How does a protein grip a surface where carboxylates, lysines and an amide crowd around a small hydrophobic patch? Polar groups give up water when they are buried, so a binder has to offer them well-placed partners in return. The target posing this problem is a winged helix-turn-helix domain-containing protein from the DPANN group, possibly one domain of it, and the binder is a nanobody. Every structure and effect on binding described here comes from computation, not experiment.

Target sequence: MANYANNRSGIRASIRSKIIEIVENSDKPVSTLELASGIRRAWHSVNTQCLKLQLEGKINGFRVGNMNLWTAKAVQEKKV

Starting nanobody: QVQLQESGGGLVQAGGSLRLSCAASGRTSSLYHMGWFRKAPGKEREFVAAINLSLDIIYYADSVKGRFAFSRDNAKNTVYLQMNSLKPEDTAVYYCVATDPNSRSVRKPENINYWGQGTQVTVSS

Folding the sequences together gives this model.
Amino acid sequence: MANYANNRSGIRASIRSKIIEIVENSDKPVSTLELASGIRRAWHSVNTQCLKLQLEGKINGFRVGNMNLWTAKAVQEKKV
Amino acid sequence: QVQLQESGGGLVQAGGSLRLSCAASGRTSSLYHMGWFRKAPGKEREFVAAINLSLDIIYYADSVKGRFAFSRDNAKNTVYLQMNSLKPEDTAVYYCVATDPNSRSVRKPENINYWGQGTQVTVSS
Repeated sequence: MANYANNRSGIRASIRSKIIEIVENSDKPVSTLELASGIRRAWHSVNTQCLKLQLEGKINGFRVGNMNLWTAKAVQEKKV
Repeated sequence: QVQLQESGGGLVQAGGSLRLSCAASGRTSSLYHMGWFRKAPGKEREFVAAINLSLDIIYYADSVKGRFAFSRDNAKNTVYLQMNSLKPEDTAVYYCVATDPNSRSVRKPENINYWGQGTQVTVSS
């Protein structure tokens, strides 16, 4: 019988890798709404993974109005 | 080593269409992205479009979004760029590009591992 816990973990890993790929390959901040639409997953599932990735230091996040926006960590390393 | 061969360039009137093709050969199983850059005279190389080959996520430059359509065939060694509603400012040499696995953006030319020889696209008024 299939293990439901393993299936849930696989879904989260897929979402995380897609977030990193999209954020790394965007030339501007990406909202949770845009990520959820592009990944075809629920907003809250994507936002939870974005928050975890931010806490792990893998992406940056900030708010503009009601939007959570995400950027690649390496892209914002230095200011001139 | 990977080799990229473009085809499908040419001369077309404004408003017209062209379809570019790029065939990849060599050690293609580890390629991460494939896509297109272009270079117009007096301008720097500009990102046009690319796909992540594992995730099937397609990226477009804002200047071509809605006009250009990226696709690939079932064998995934060939990618296409359907260019519609062409404008004179689309005139450039178009390069097929590809990357090895890494975490860097495909939008930046310094992150591209493989470049094709280029195919000329000329859009007349």

Numbering is sequential along each chain, with no antibody scheme. At the start, the binder's His33 (CDR1), Asn52 and Tyr59 (CDR2) hydrogen-bond to the target's Glu21. Each candidate is compared with the working design, the best so far, which is initially this nanobody.

## Positions 57, 59 and 106

True or false: I57K, Y59Q and V106L together weaken predicted binding. True, and severely. The binder's Ile57 had rested against the target's Ile22, Tyr59 had bonded to Glu21, and the Val106 backbone to Asn25. The candidate cannot be placed reliably, so its contacts are unknown and no single edit takes the blame.

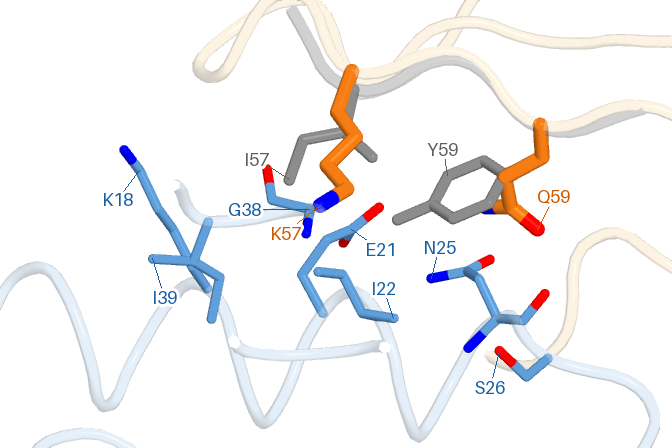
Y59Q and I57K overlaid on the earlier pose near target Lys18, Glu21, Ile22 and Asn25, with old side chains gray, new ones orange and target residues blue. The close-ups each come from a single predicted structure, whose polar contacts are dashed; a bond that most other predictions lack is treated as absent in the text.

## Tyrosine at 52

Could N52Y raise affinity for the target? No, it is predicted to lower it. In CDR2, the small amide of Asn52 lies against the target's Glu21 and hydrogen-bonds to it. Tyrosine yields no dependable pose, perhaps because its ring is too bulky for that spot.

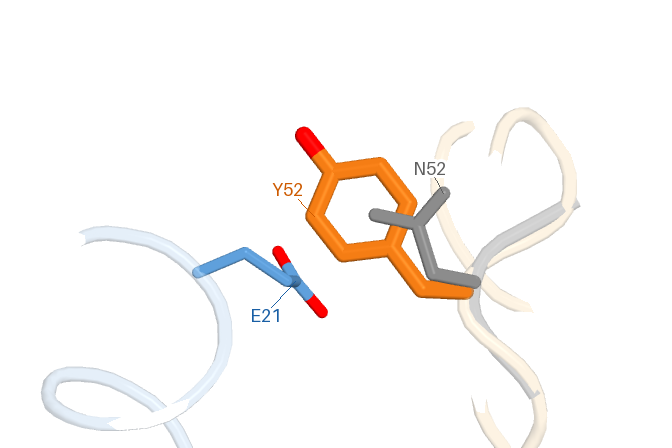
N52Y overlaid on the earlier pose, beside target Glu21.

## Positions 33, 57 and 106

Which is expected to bind more tightly, the working design or a candidate with H33D, I57R and V106N? The working design, by far. The candidate's placement is uncertain. Aspartate at binder position 33 would put negative charge where histidine bonded to the target's Glu21, a plausible penalty, though the other edits may contribute.

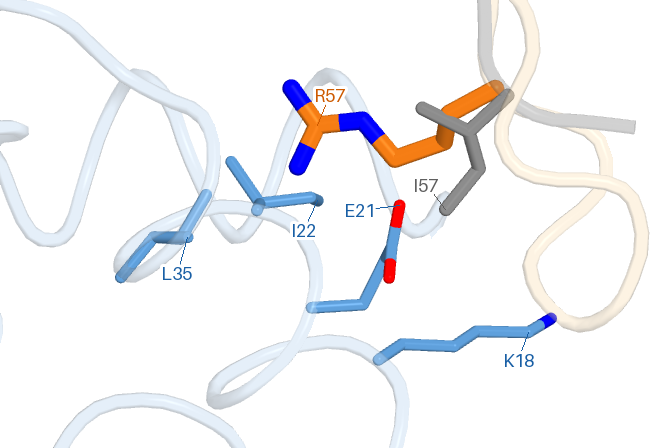
I57R overlaid on the earlier pose, near target Lys18, Glu21, Ile22 and Leu35.

## Lysine at 104

True or false: R104K changes predicted binding very little. True. Arg104 in CDR3 only grazes the target's Glu24 and Asn25, and lysine does the same while keeping the positive charge. The working design stays as it is.

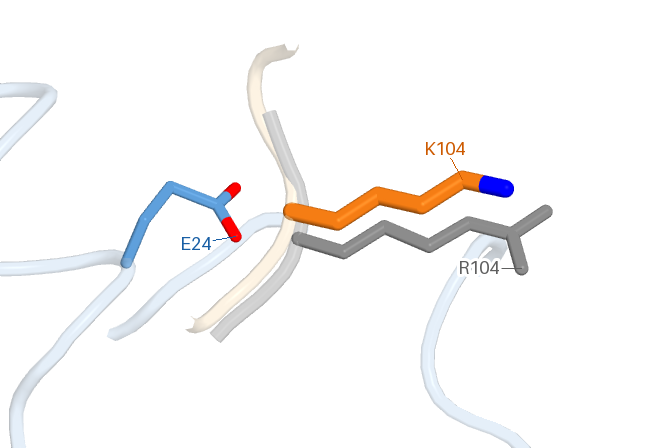
R104K beside target Glu24.

## Arginine at 32

True or false: Y32R makes the nanobody a weaker binder. False, it is predicted to become stronger. Tyr32 in CDR1 hardly reaches the target's Glu21, whereas arginine forms salt bridges with Glu21 and Glu24, and the pose shifts. A long, positive side chain seems well suited to these acids on neighboring helical turns. Y32R joins the working design.

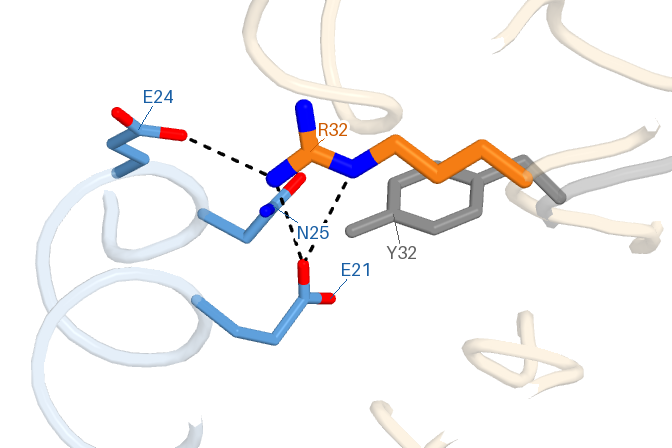
Y32R with target Glu21, Glu24 and Asn25.

## Leucine at 52

Could N52L boost affinity? No, the prediction is a steep drop. Leucine is close to asparagine in size but cannot donate the side-chain hydrogen bond to the target's Glu21. With no reliable pose to inspect, the best inference from this and N52Y is that the position needs to be both compact and polar.

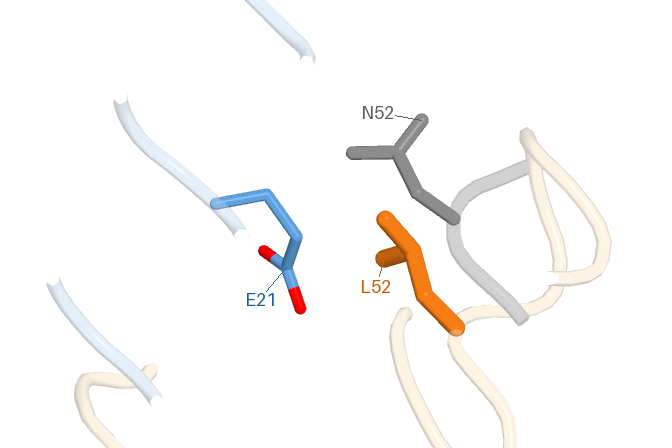
N52L beside target Glu21.

## Positions 32, 54 and 55

Compare the working design with a candidate carrying R32S, S54Y and L55S: which binds more tightly? The working design, by a wide computed margin. The edits remove the binder's salt-bridging Arg32, shrink Leu55 where it covers the target's Ser17, Lys18 and Glu21, and add bulk at Ser54, which had no consistent contact. The resulting arrangement is unresolved.

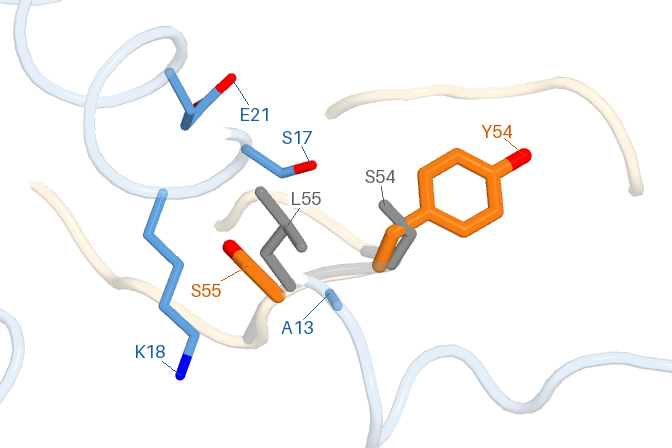
L55S and S54Y overlaid on the earlier pose, near target Ala13, Ser17, Lys18 and Glu21.

## Positions 32, 52 and 57

True or false: R32E, N52Y and I57M leave binding nearly unchanged. False; predicted binding deteriorates sharply, and no trustworthy pose emerges. Glutamate at binder position 32 would probably repel the target's Glu21 and Glu24, and N52Y has already been unfavorable alone. The effect of methionine in place of Ile57 cannot be separated out.

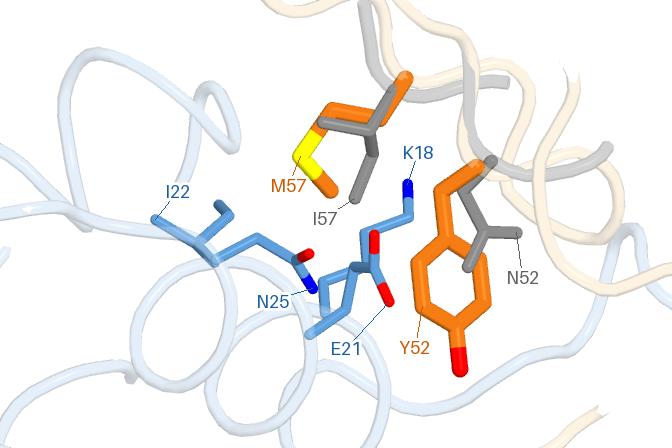
I57M and N52Y overlaid on the earlier pose, near target Lys18, Glu21, Ile22 and Asn25.

## Tyrosine at 33

True or false: H33Y weakens predicted binding. True. Like His33, the tyrosine hydrogen-bonds to the target's Glu21; it also leans against that residue and bonds to Asn25, as the binder's Ser105 now does. Meanwhile Arg32 loses its salt bridge to Glu24. That loss may matter, but the contacts do not fully explain the decline.

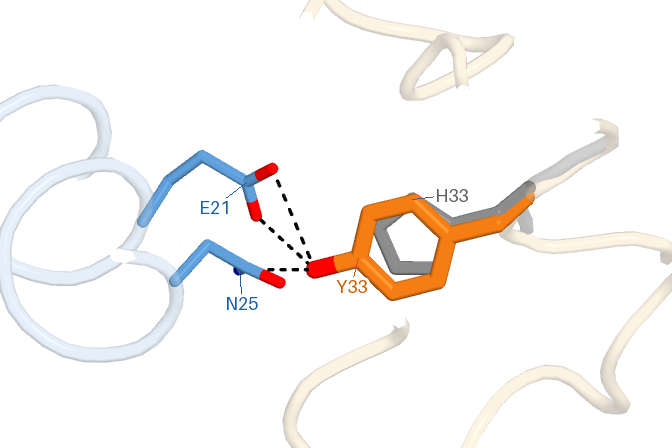
H33Y with target Glu21 and Asn25, the old binder overlaid on the new pose.

## Positions 52, 55 and 59

Could N52M, L55D and Y59R strengthen the interaction? No, it is expected to be much weaker. The binder gives up the Asn52 amide and Tyr59 hydroxyl that bond to the target's Glu21, and an acid replaces the leucine lying against that same glutamate. Any of these could hurt; the candidate has no well-defined pose to tell them apart.

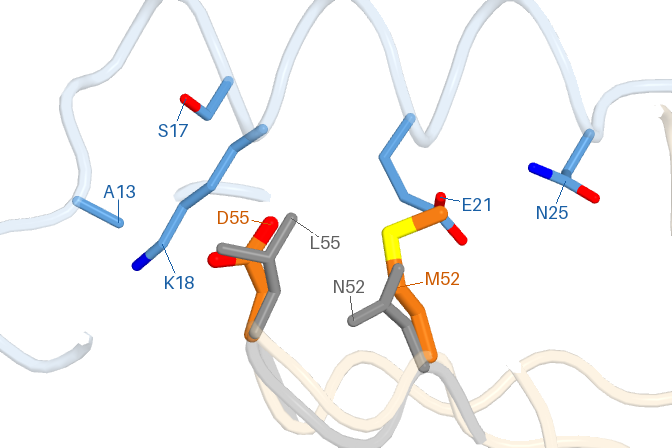
L55D and N52M overlaid on the earlier pose, near target Ser17, Lys18, Glu21 and Asn25.

## Serine at 106

Which binds more tightly, the V106S candidate or the working design? The candidate, according to the prediction. Serine keeps this CDR3 position's backbone hydrogen bond to the target's Asn25, and its hydroxyl bonds there too. The binder's Arg104 also gains a salt bridge to Glu24 and a hydrogen bond to the Lys73 backbone, so the benefit may be partly indirect. V106S is carried forward alongside Y32R.

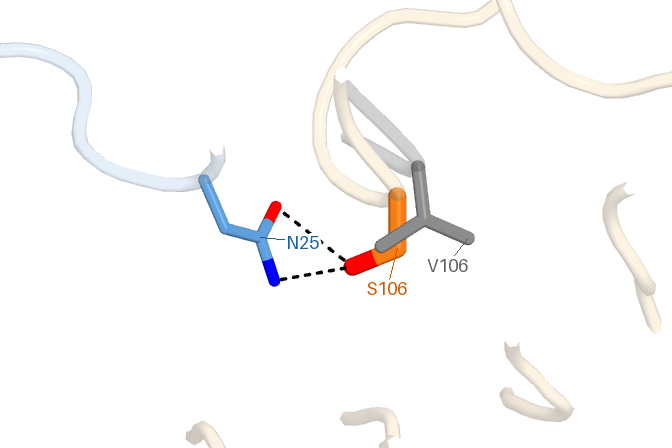
V106S beside target Asn25.

## Positions 52, 59 and 107

True or false: N52H, Y59L and R107N make little difference to binding. False; modelled binding declines. The binder's His52 and Leu59 still touch the target but lack their predecessors' hydrogen bonds to Glu21, while Asn107 preserves the arginine's contacts with Asn25. Arg32 loses its salt bridges, and framework Asp62 pairs with the target's Lys28. Leaving Glu21 short of polar partners is a likely cost.

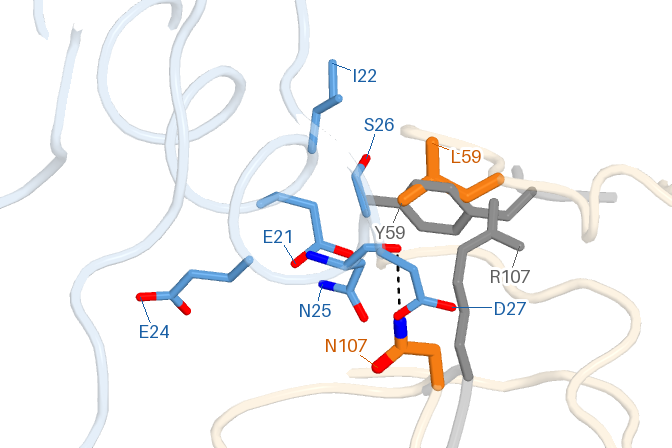
Y59L and R107N near target Glu21, Ile22, Asn25 and Asp27.

## Positions 59, 104 and 105

True or false: Y59I, R104K and S105K reduce predicted affinity. True. Isoleucine keeps Tyr59's contact with the target's Asn25 but not those with Glu21 and Ile22. The lysines merely skim the surface, where Arg104 had bonded to Glu24 and Lys73, and Ser105 to Asn25. The binder's Arg32 loses its salt bridges too. Extra positive charge apparently achieves little unless it reaches a partner.

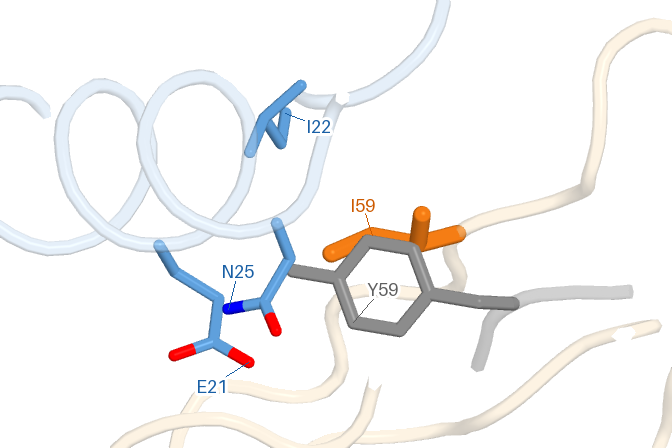
Y59I with target Glu21, Ile22 and Asn25.

## Positions 55, 59 and 104

Could L55Q, Y59H and R104Y tighten binding? No, they are predicted to loosen it. Gln55 trades leucine's nonpolar contacts for a hydrogen bond to the target's Ser17. His59 still bonds to Glu21 but leaves Ile22. Tyr104 bonds to Asn25 through its backbone, while Glu24 loses its salt bridges with binder positions 32 and 104. The new hydrogen bonds seem not to repay these losses.

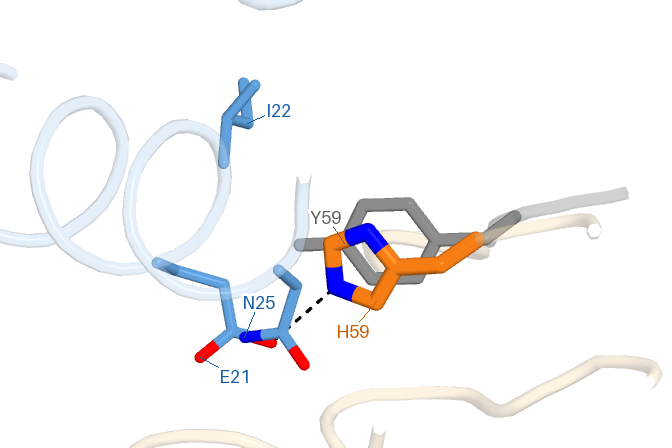
Y59H with target Glu21, Ile22 and Asn25.

## Positions 55, 57 and 106

Compare a candidate carrying L55F, I57Y and S106V with the working design: which binds more tightly? The candidate has the better predicted affinity. Phe55 covers the target's Lys18 and Glu21 as leucine did, exchanging Ser17 for Ile22. Tyr57 keeps isoleucine's contact with Ile22, leaves Lys18 and Glu21, and extends to Gly38 and a hydrogen bond with Glu34.

Restoring Val106 leaves only its backbone bond to Asn25. The binder's Arg32 and Arg104 release Glu24, while Asp62 pairs with the target's Lys28. Broader aromatic coverage plausibly outweighs the losses, although this candidate isolates no edit. All three are adopted, undoing V106S.

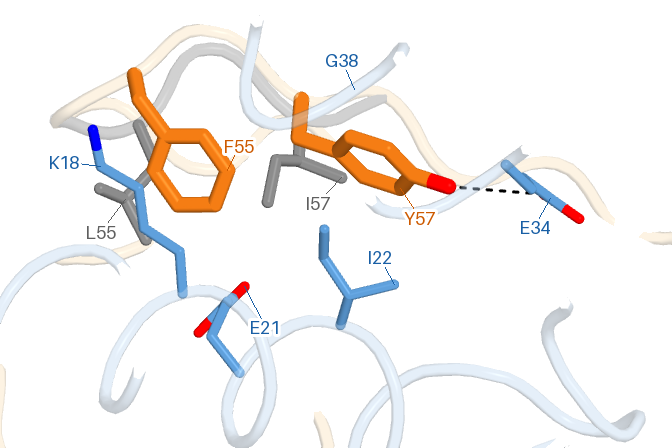
L55F and I57Y with target Lys18, Glu21, Ile22, Glu34 and Gly38, the old binder overlaid on the new pose.

## Asparagine at 57

True or false: Y57N barely alters binding. False; predicted binding falls steeply. The short asparagine only brushes the target's Glu21 and Ile22, giving up tyrosine's reach to Glu34 and Gly38. The pose shifts, the binder's Phe55 leaves Ile22, and Arg32 parts from Glu21, though Arg104 regains Glu24. Polarity alone appears to be no substitute for the ring.

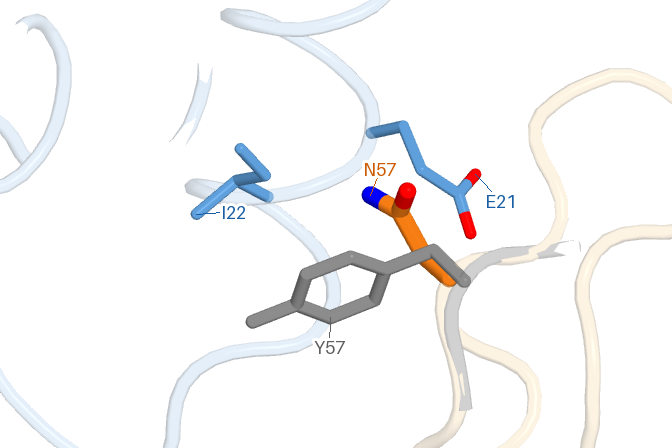
Y57N near target Glu21 and Ile22, the old binder overlaid on the new pose.

## Positions 32, 55 and 105

True or false: R32P, F55S and S105R give a weaker binder. True, far weaker in the model. Pro32 has no lasting contact where arginine paired with the target's Glu21, and Ser55 retains only Lys18 from phenylalanine's footprint. Arg105 settles against Glu24, which serine scarcely met, but forms no salt bridge. The pose shifts, and the losses at binder positions 32 and 55 are the likeliest causes.

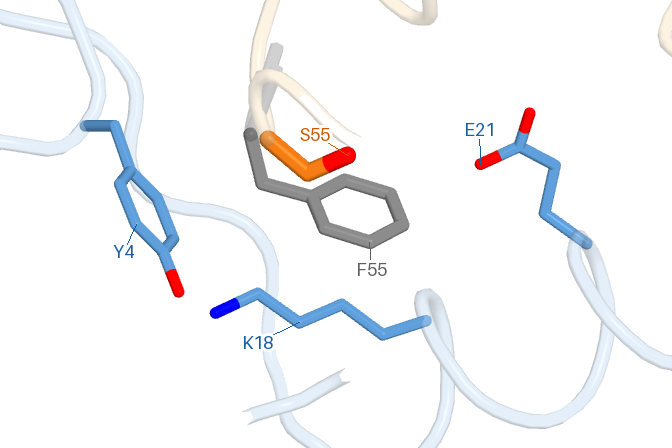
F55S near target Tyr4, Lys18 and Glu21, the old binder overlaid on the new pose.

## Leucine at 57

Could Y57L improve affinity? No, a large loss is predicted. Leucine still touches the target's Ile22 but misses Gly38 and cannot hydrogen-bond to Glu34. The binder's Phe55 and Tyr59 also slip off Ile22, and Asp62 releases Lys28, while Arg104 recovers Glu24. Taken with Y57N, this suggests that the position benefits from tyrosine's combination of reach, flat surface and polar tip.

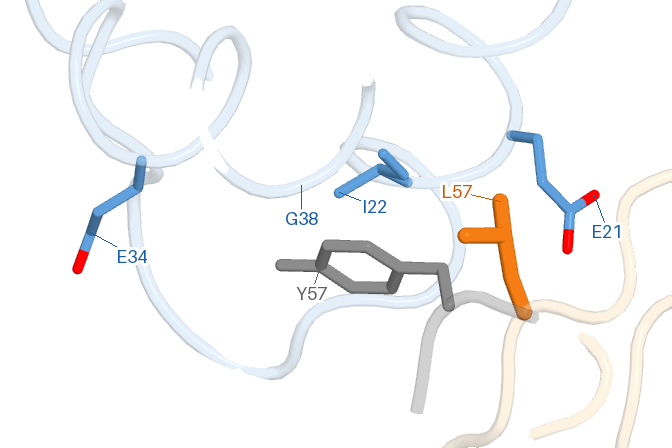
Y57L with target Glu21, Ile22, Glu34 and Gly38.

## What this target wants

The best design carries Y32R, L55F and I57Y, and is predicted to bind far better than the starting nanobody.

Final nanobody: QVQLQESGGGLVQAGGSLRLSCAASGRTSSLRHMGWFRKAPGKEREFVAAINLSFDYIYYADSVKGRFAFSRDNAKNTVYLQMNSLKPEDTAVYYCVATDPNSRSVRKPENINYWGQGTQVTVSS

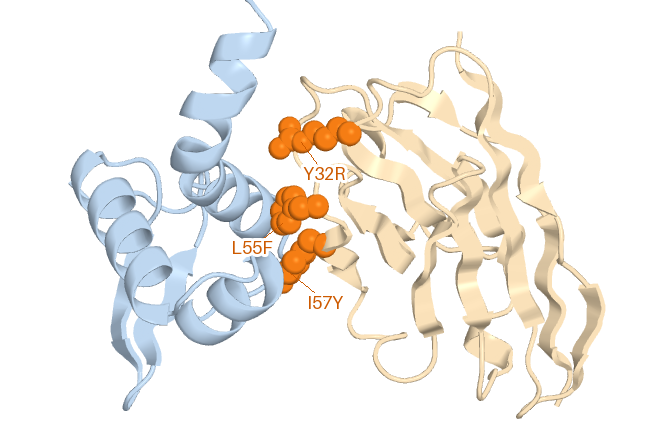
The final complex, with the target pale blue, the binder pale orange and side chains that differ from the start as orange spheres.

The predictions favor surrounding the target's Glu21 with polar partners: a positive arginine at binder position 32, histidine at 33, a compact amide at 52 and a tyrosine hydroxyl at 59. They also favor aromatic cover over the target's Ile22 from Phe55, Tyr57 and Tyr59. The evidence is clearest for Tyr57, which also reaches Gly38 and Glu34; Phe55 is never tested alone.

At the edge, the binder's Val106 backbone and Arg107 hold the target's Asn25, Arg107 pairs with Asp27, and Asp62 pairs with Lys28 despite lying near the like-charged Asp27. Position 106 accommodates valine or serine, and salt bridges to Glu24 appear dispensable.

The predictions argue against bulky or nonpolar side chains at binder position 52, tyrosine at 33, and shortening Tyr57. On the less direct evidence of combined edits, they also discourage acids facing Glu21, small or polar residues at 55, and replacing Tyr59.